# Reading the interface between a minibinder and a GntR regulator

The starting design is a 66-residue minibinder that lays two helices against its target, a GntR family transcriptional regulator from Eubacteriales.

Starting design: SPPKTPLEELQRLVTVNLKKLEEAAEKEARPDATPEDRREFEEAERQYYESNRAWRERRAAAFAAQ

Target: MGCNKMAKMTLKEQVYNQIFDDIAQGKYQANDILTESKLMEKYQVSKSPVREALIELCKDEVIHSLPRLGYQVVLITLKEVLDILEYRTDIEISGLRRGFAAMTDQDIEDLVNIAPKEGEESHAPNWDRNYVFHLRLYQINGNEYGYRELQKTIKQSSRYVSQYFQSAWKKGSAYTSTYHKDIVACLKARDLEGACRMLETDIVSIKDEIQRMHDF

Predicted complex (target, then binder):
């Protein structure tokens, strides 16, 4: 109930999240130019945390610095989204195969507790829960280097998808379910090939939705 | 290579207008900038935002047509 509070965020992290959430919600559109002074005023925050947040947003390729103008909200292309999802598929399936023999009943129970319960699904994906599920699944194989790299990749793919769709994702998405329950069912049955198929389907399901929107 | 979509063409226009805006901003920032340099900056800024609005409207219509 109250024990799952997020860790206390620094002021820089709060500003980062506020800017990114506004971009993801479409309050800042792709190609808009943001300035330190406008962000300071909007969020009622001093210069230092705003500048620090903008540096981190540039590192994450959310915005692009333009000398004398400010920071351009990056336009994420369809190709960039599809490429990072393809990379995720390769890494996550390889990790599942490598970790499968060592997977315990406790590992599966942990994944059950992360996966959506009956009736919890909505028209929009729960990105936080999705993030945690995929990382926990990968963690089983024990490759700590691969885990840290996947963590970065999943976070970036989530940002890419959010930044690509902006407000359209929440408004126009026809498919919002995940395949996490299907993955878990395969794991309970010790069906590796089934679990891999469902994991791939889960990752690329959004690719079909993106492709439909692009083909017009 | 495949033909560019209307949305990709609008993005290209936004990119061209951004370059013009960057150039105008550099001239306007100089100590010896003229009123003409400022007028050119304001026009480049207007053109950039107009092309960005056109791109945004096209993209929104495309998502709604799903």
């Amino acid at each position: 109930m109250g024990c799952n509070k997020m860790a206390k965020m620094t002021l820089k992290e709060q500003v980062y999240n506020q800017i990114f959430d506004d971009i993801a919600q479409g309050k800042y559109q792709a190609n808009d130019i943001l300035t330190e002074s406008k962000l300071m005023e909007k969020y009622q925050v001093s210069k230092s945390p705003v500048r620090e947040a903008l540096i981190e947003l540039c590192k994450d390729e959310v915005i692009h610095s333009l000398p004398r103008l400010g920071y351009q909200v990056v336009l994420i292309t369809l190709k960039e989204v599809l490429d990072i999802l393809e990379y995720r598929t390769d890494i996550e399936i390889s990790g599942l195969r490598r970790g499968f023999a060592a997977m315990t009943d406790q590992d599966i129970e942990d994944l059950v507790n992360i996966a959506p319960k009956e009736g919890e699904e909505s028209h929009a994906p729960n990105w936080d829960r999705n993030y945690v599920f995929h990382l926990r699944l990968y963690q089983i194989n024990g490759n700590e280097y691969g885990y840290r790299e996947l963590q970065k990749t999943i976070k970036q793919s989530s940002r890419y998808v959010s930044q690509y769709f902006q407000s359209a994702w929440k408004k126009g998405s026809a498919y919002t379910s995940t395949y996490h329950k299907d993955i878990v069912a395969c794991l309970k049955a010790r069906d590796l090939e089934g679990a891999c198929r469902m994991l791939e389907t889960d990752i690329v399901s959004i690719k079909d939705e993106i492709q439909r929107m692009h083909d017009f | 290579s495949p033909p560019k979509t209307p949305l990709e063409e609008l993005q290209r226009l936004v990119t061209v207008n951004l370059k013009k805006l960057e150039e105008a901003a550099e001239k306007e920032a100089r100590p010896d900038a003229t009123p003409e340099d400022r007028r050119e900056f304001e026009e480049a800024e207007r053109q950039y935002y107009e092309s960005n609005r056109a791109w945004r409207e096209r993209r929104a219509a495309a998502f709604a047509a799903q």

Helix 1 of the binder runs from target L75 and N31 to target L66, R68 and L69. Helix 2 returns past target I33, N31 and Q29, and its end meets a largely hydrophobic patch around target Y164, M213 and F216. All structures and outcomes here are computed predictions about the interface, not measurements. Each mutant is made from the running best, initially the starting design, and compared with it.

## The target's L69 loop and N31 region

How does L21Q, in helix 1, compare with the starting design?

Prediction: It ranks far worse. Binder L21 rests against target L69, and with glutamine there the binder cannot be placed reliably. A polar amide is probably a poor partner for the target's leucine.

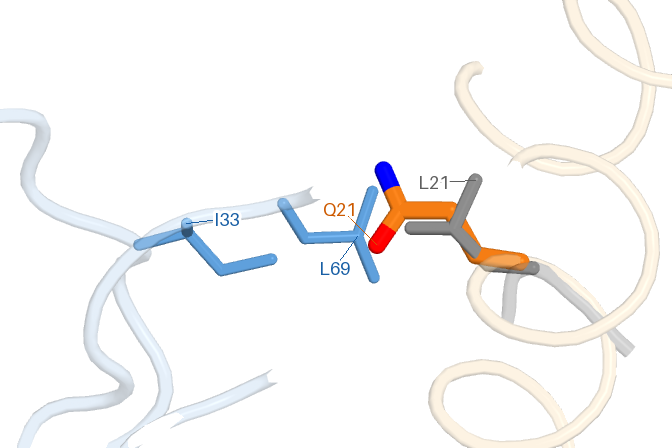
L21Q is overlaid on the earlier pose near target I33 and L69, with the old side chain gray, the new one orange and target residues blue. Only one of the repeated predictions is pictured each time, with dashes for its possible hydrogen bonds; a bond that most other predictions lack is treated as absent in the text.

What does R56F do in helix 2?

Prediction: The ranking is essentially unchanged, and R56 stays. Phenylalanine lies against target Q29 much as arginine does. Binder Y49 and N52 gain hydrogen bonds while V14, L18 and W55 lose packing, changes that may offset one another.

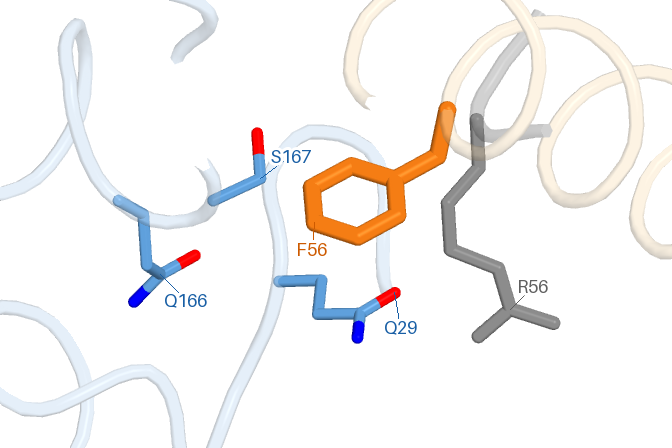
R56F is shown with target Q29, Q166 and S167.

Does V14T, in helix 1, make a difference?

Prediction: It is a predicted gain and becomes the running best. Valine sits against target N31, which the similarly sized but polar threonine only grazes. Binder N52 gains hydrogen bonds to target N31 and the A30 backbone, although binder W55 and R59 give up contacts. The benefit may therefore be indirect.

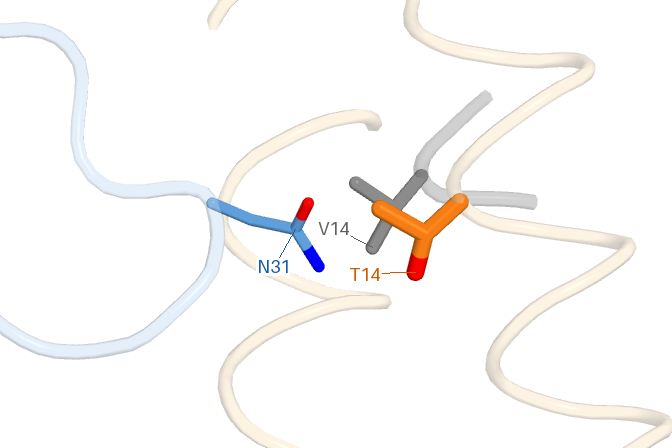
V14T is shown beside target N31.

How does N52M, in helix 2, fare?

Prediction: Predicted affinity is lower. Methionine still touches target N31, but asparagine's hydrogen bonds to that residue and the target A30 backbone disappear. This polar spot seems to suit an amide better than a hydrophobic chain.

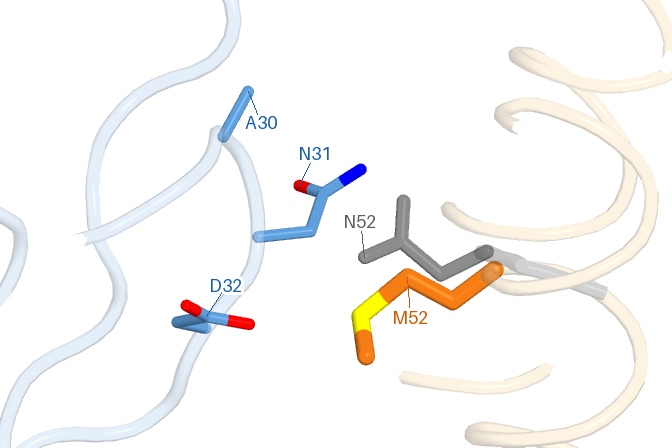
N52M is shown with target A30, N31 and D32.

## The surface around target Q29 and Y164

What follows from R59L, further along helix 2?

Prediction: It ranks about the same and is not kept. Arginine hydrogen-bonds to target Q29 and the Q163 backbone and leans on target Y164. Leucine keeps the Y164 contact and adds target M213, so hydrophobic packing appears to compensate for the lost bonds.

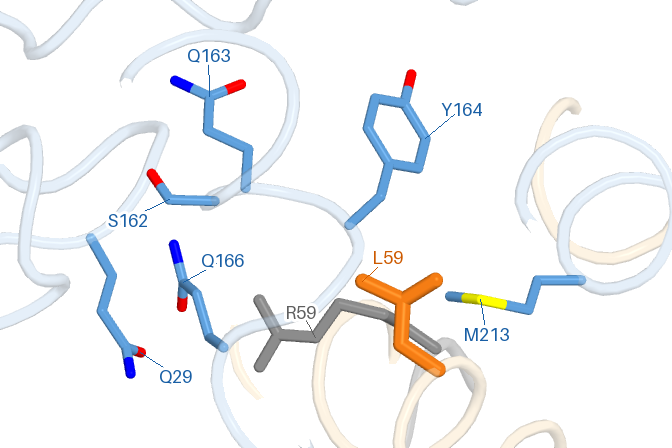
R59L is shown with target Q29, Q163, Y164 and M213.

And R59M, at the same position?

Prediction: Again there is little change, and the running best stands. Like leucine, methionine trades the hydrogen bonds for contact with target M213 while staying on target Y164. The position evidently does not require a positive charge.

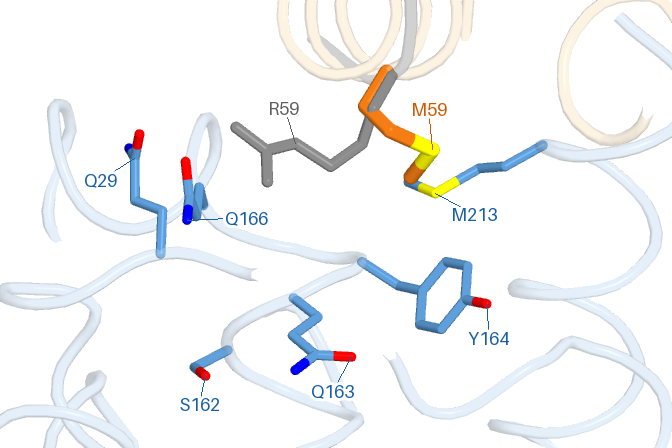
R59M appears among target Q29, Q163, Y164 and M213.

Where does R56Q rank?

Prediction: It ranks worse. Glutamine retains the contact with target Q29 and adds a hydrogen bond to the target A30 backbone. However, binder R58 loses its hold on target F216, and binder R59 exchanges its bond to the target Q163 backbone for one to Y164. Lost charge alone is an unlikely cause, since uncharged phenylalanine is tolerated here.

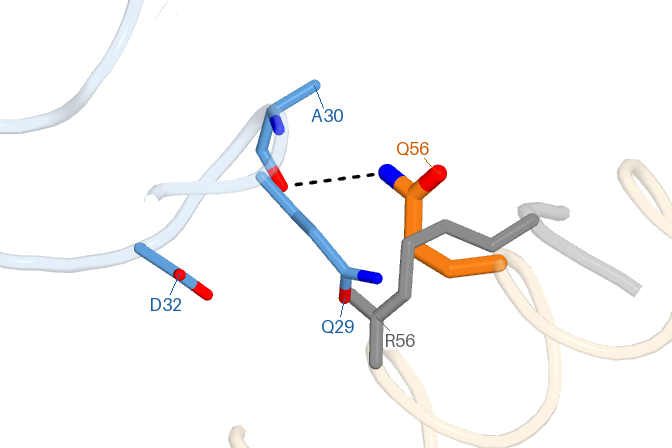
R56Q is shown with target Q29, A30 and D32.

## The target's R68 loop and the surface around I33 and L75

What happens when E26W in helix 1 is paired with W55L in helix 2?

Prediction: The result is a large predicted loss. Beforehand, binder E26 brushes target R68 and binder W55 lies on target L75. The mutant has no dependable bound arrangement, so added bulk at one site cannot be separated from lost bulk at the other.

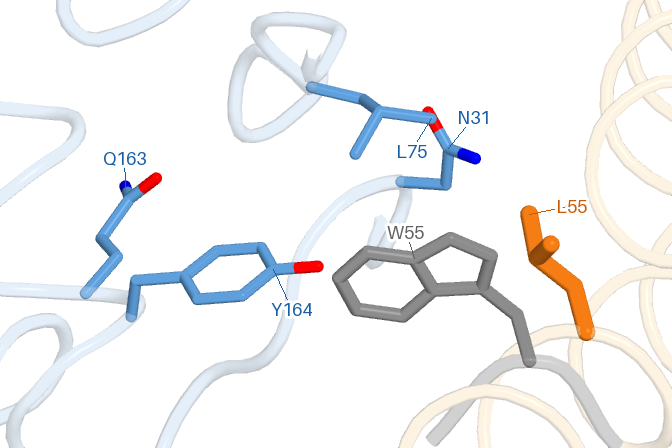
W55L is shown with target N31, L75, Q163 and Y164.

How do L21F and Y48A, one in each helix, fare together?

Prediction: The pair ranks far worse. In the running best, binder L21 meets target L69, while binder Y48 covers target N31 and I33 and hydrogen-bonds to the N31 backbone. The mutant's placement is uncertain. Alanine removes both ring and hydroxyl, and phenylalanine may crowd the leucine site, so either could be responsible.

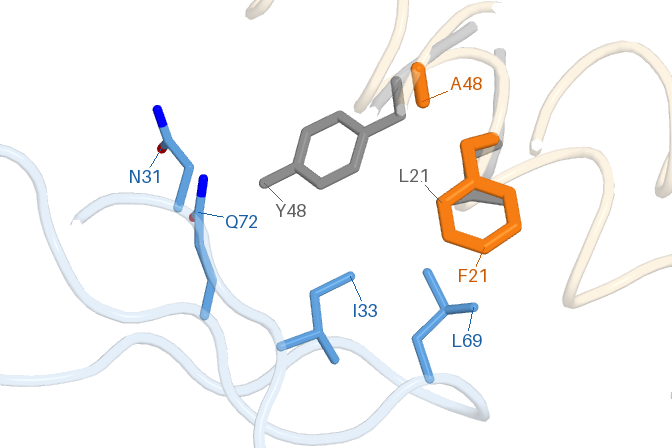
L21F and Y48A are overlaid on the earlier pose with target N31, I33, L69 and Q72.

What is the effect of Y48F alone?

Prediction: Predicted affinity is lower. The ring still meets target I33, but the hydrogen bond and packing with target N31 are gone. Because only a hydroxyl is removed, that group probably helps anchor the side chain to the target backbone.

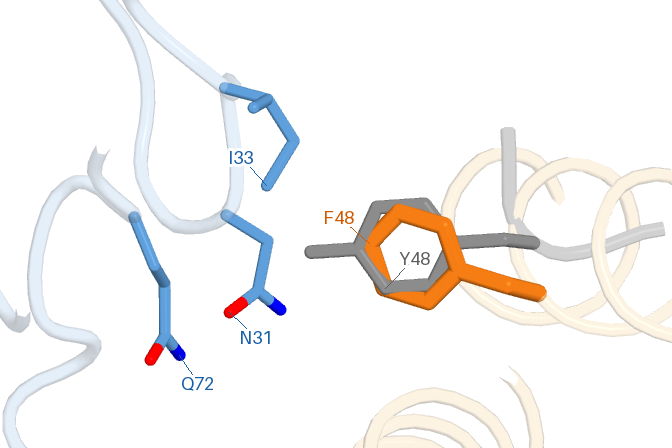
Y48F is shown with target N31, I33 and Q72.

What do Y49F and A61G, both in helix 2, bring?

Prediction: They bring a large predicted loss. Binder F49 sits more closely on target I33 than tyrosine does, whereas G61 retains little of alanine's contact with target F216. Glycine also tends to destabilize helices, though neither mutation is tested alone.

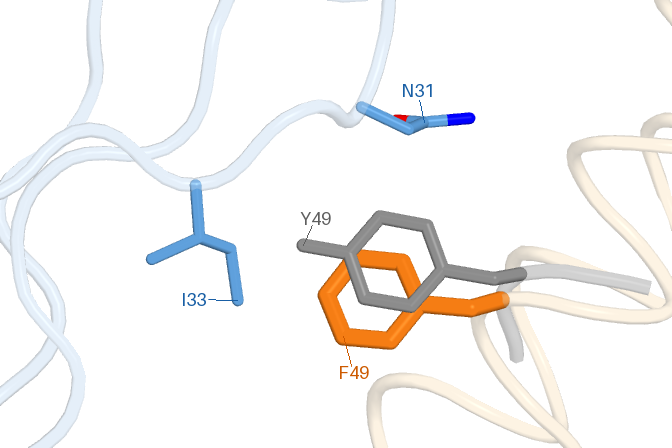
Y49F is shown beside target N31 and I33.

How does E26L, late in helix 1, compare?

Prediction: It ranks far worse. A light touch on target R68 gives way to packing against target P67, while binder N52 and F63 lose contacts elsewhere. Glutamate may offer a useful attraction to the positive arginine even without close contact, which would also fit the mutant containing E26W.

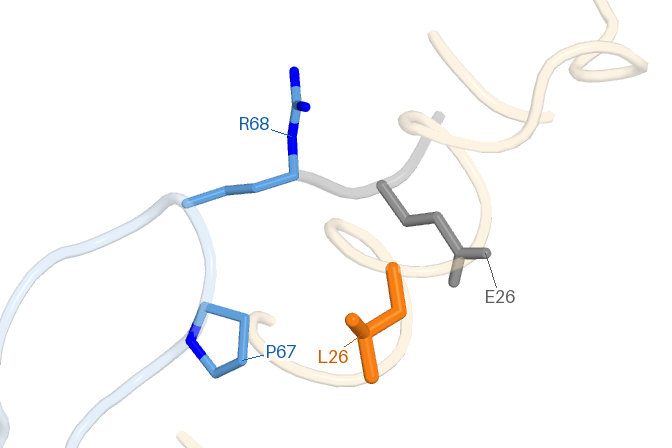
E26L is shown with target P67 and R68.

## The two ends of the interface and the ground between

What comes of F63W with Q66E, at the binder's C-terminal end?

Prediction: This mutant ranks worse. Tryptophan keeps target M213 but leaves target F165 and A168 for Y164 and S167. Binder E66, replacing a loosely engaged glutamine, forms a salt bridge with target R212 but also approaches the negative target E209. Either the displaced ring or charge repulsion could outweigh the bridge.

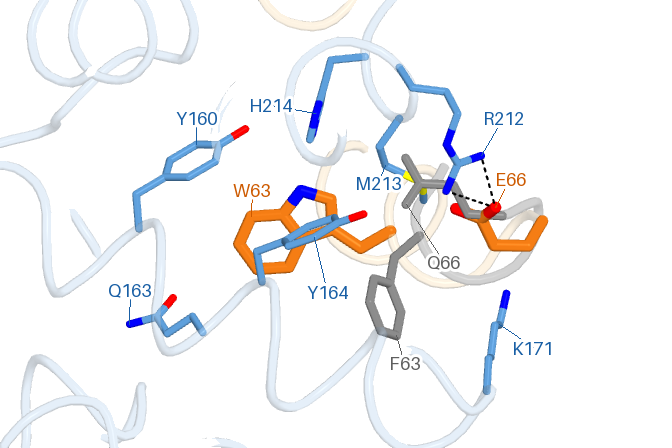
F63W and Q66E are shown with target Y164, R212 and M213.

How does helix 2 respond to Y49L plus W55F?

Prediction: The outcome is a predicted loss. Binder L49 gives up tyrosine's faint contact with target I33, while the smaller ring of F55 still reaches target L75. The binder shifts, and its R58 separates from target F216. The original aromatics may help set the pose, but their roles are not separated here.

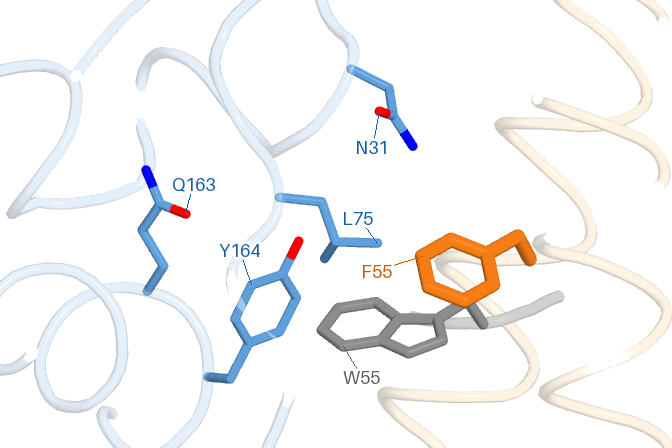
W55F is shown with target N31, L75, Q163 and Y164.

What does E22D do in helix 1?

Prediction: Predicted affinity is far lower. Glutamate skims target L66 and L69, and aspartate skims only L69. So small a contact change does not explain the result, although aspartate's weaker preference for helices could contribute.

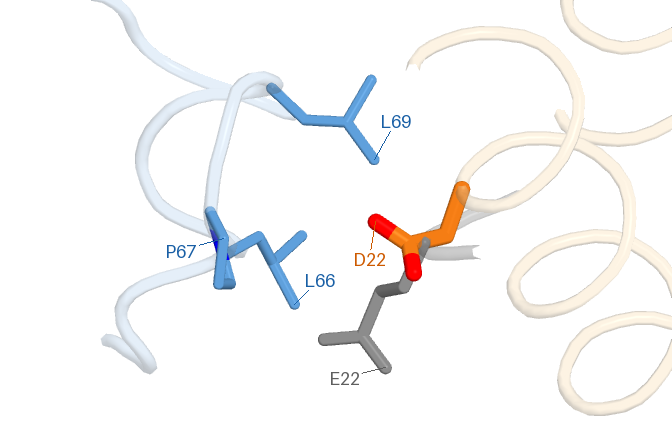
E22D is shown with target L66, P67 and L69.

Where does R59L rank when combined with A62Y in helix 2?

Prediction: The pair ranks better and joins V14T in the running best. Binder L59 again exchanges hydrogen bonds for a seat on target Y164 and M213. Binder Y62 keeps alanine's contacts with target M213 and F216, extends to target R212 and E209, and hydrogen-bonds to E209. Since R59L alone is neutral, the tyrosine probably supplies the gain, perhaps helped by the leucine.

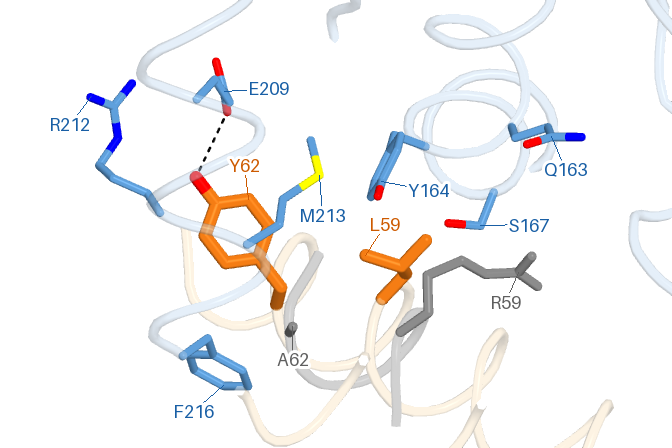
R59L and A62Y are shown with target Y164, E209, R212, M213 and F216.

What results from Q11M in helix 1 with E45K in helix 2?

Prediction: Predicted affinity is higher, and both mutations are kept. Methionine preserves glutamine's contact with target L75 and also reaches target Y164, a plausible fit for a flexible hydrophobic chain. Binder L7 now meets Y164 too, and binder T5 and T14 gain hydrogen bonds, although Y48, N52 and W55 lose some contacts. Binder position 45 has no consistent target partner before or after, but its charge reversal could act at a distance, so neither mutation earns sole credit.

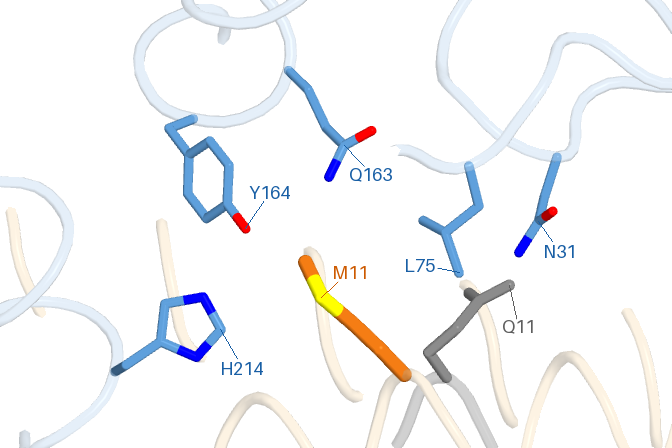
Q11M is shown with target N31, L75, Y164 and H214.

## The whole interface

The best design overall carries Q11M, V14T, E45K, R59L and A62Y. It ranks far better than the start, and its interface is predicted with confidence.

Final design: SPPKTPLEELMRLTTVNLKKLEEAAEKEARPDATPEDRREFEEAKRQYYESNRAWRERLAAYFAAQ

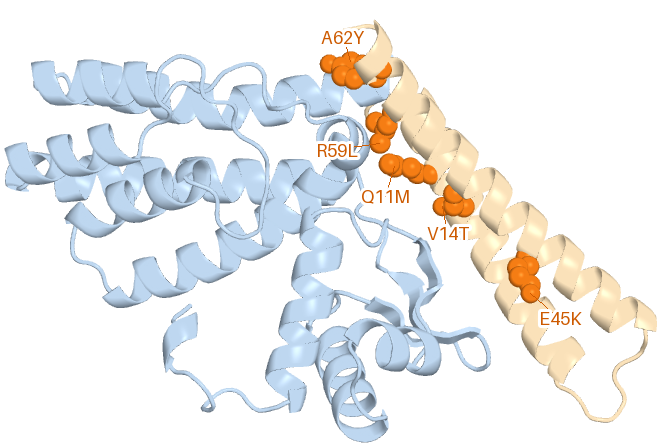
The final complex shows the target in pale blue and the binder in pale orange, with side chains that differ from the start as orange spheres.

Around target N31, the predictions favor hydrogen-bonding side chains: threonine at binder position 14, tyrosine at 48 and asparagine at 52. Nearby, binder R56 ends up hydrogen-bonded to target Q29 and salt-bridged to target D32, though phenylalanine is tolerated there in the starting design.

From target L75 to Y164, M213 and F216, they favor hydrophobic coverage by binder M11, W55, L59 and F63, with Y62 adding a ring and a hydroxyl that reaches target E209. Binder position 59 is permissive, as arginine, leucine and methionine rank alike when compared singly. At the target's R68 and L69 loop, they favor leucine at binder position 21 and glutamates at 22 and 26, even though those glutamates make only modest contact.

The binder changes to avoid, by these predictions, are glutamine at 21 or 56, aspartate at 22, leucine at 26, and removal of the hydrogen-bonding groups at 48 or 52. Smaller side chains at 55, glycine at 61, tryptophan at 63 and glutamate at 66 also deserve caution, though that evidence comes only from paired mutations.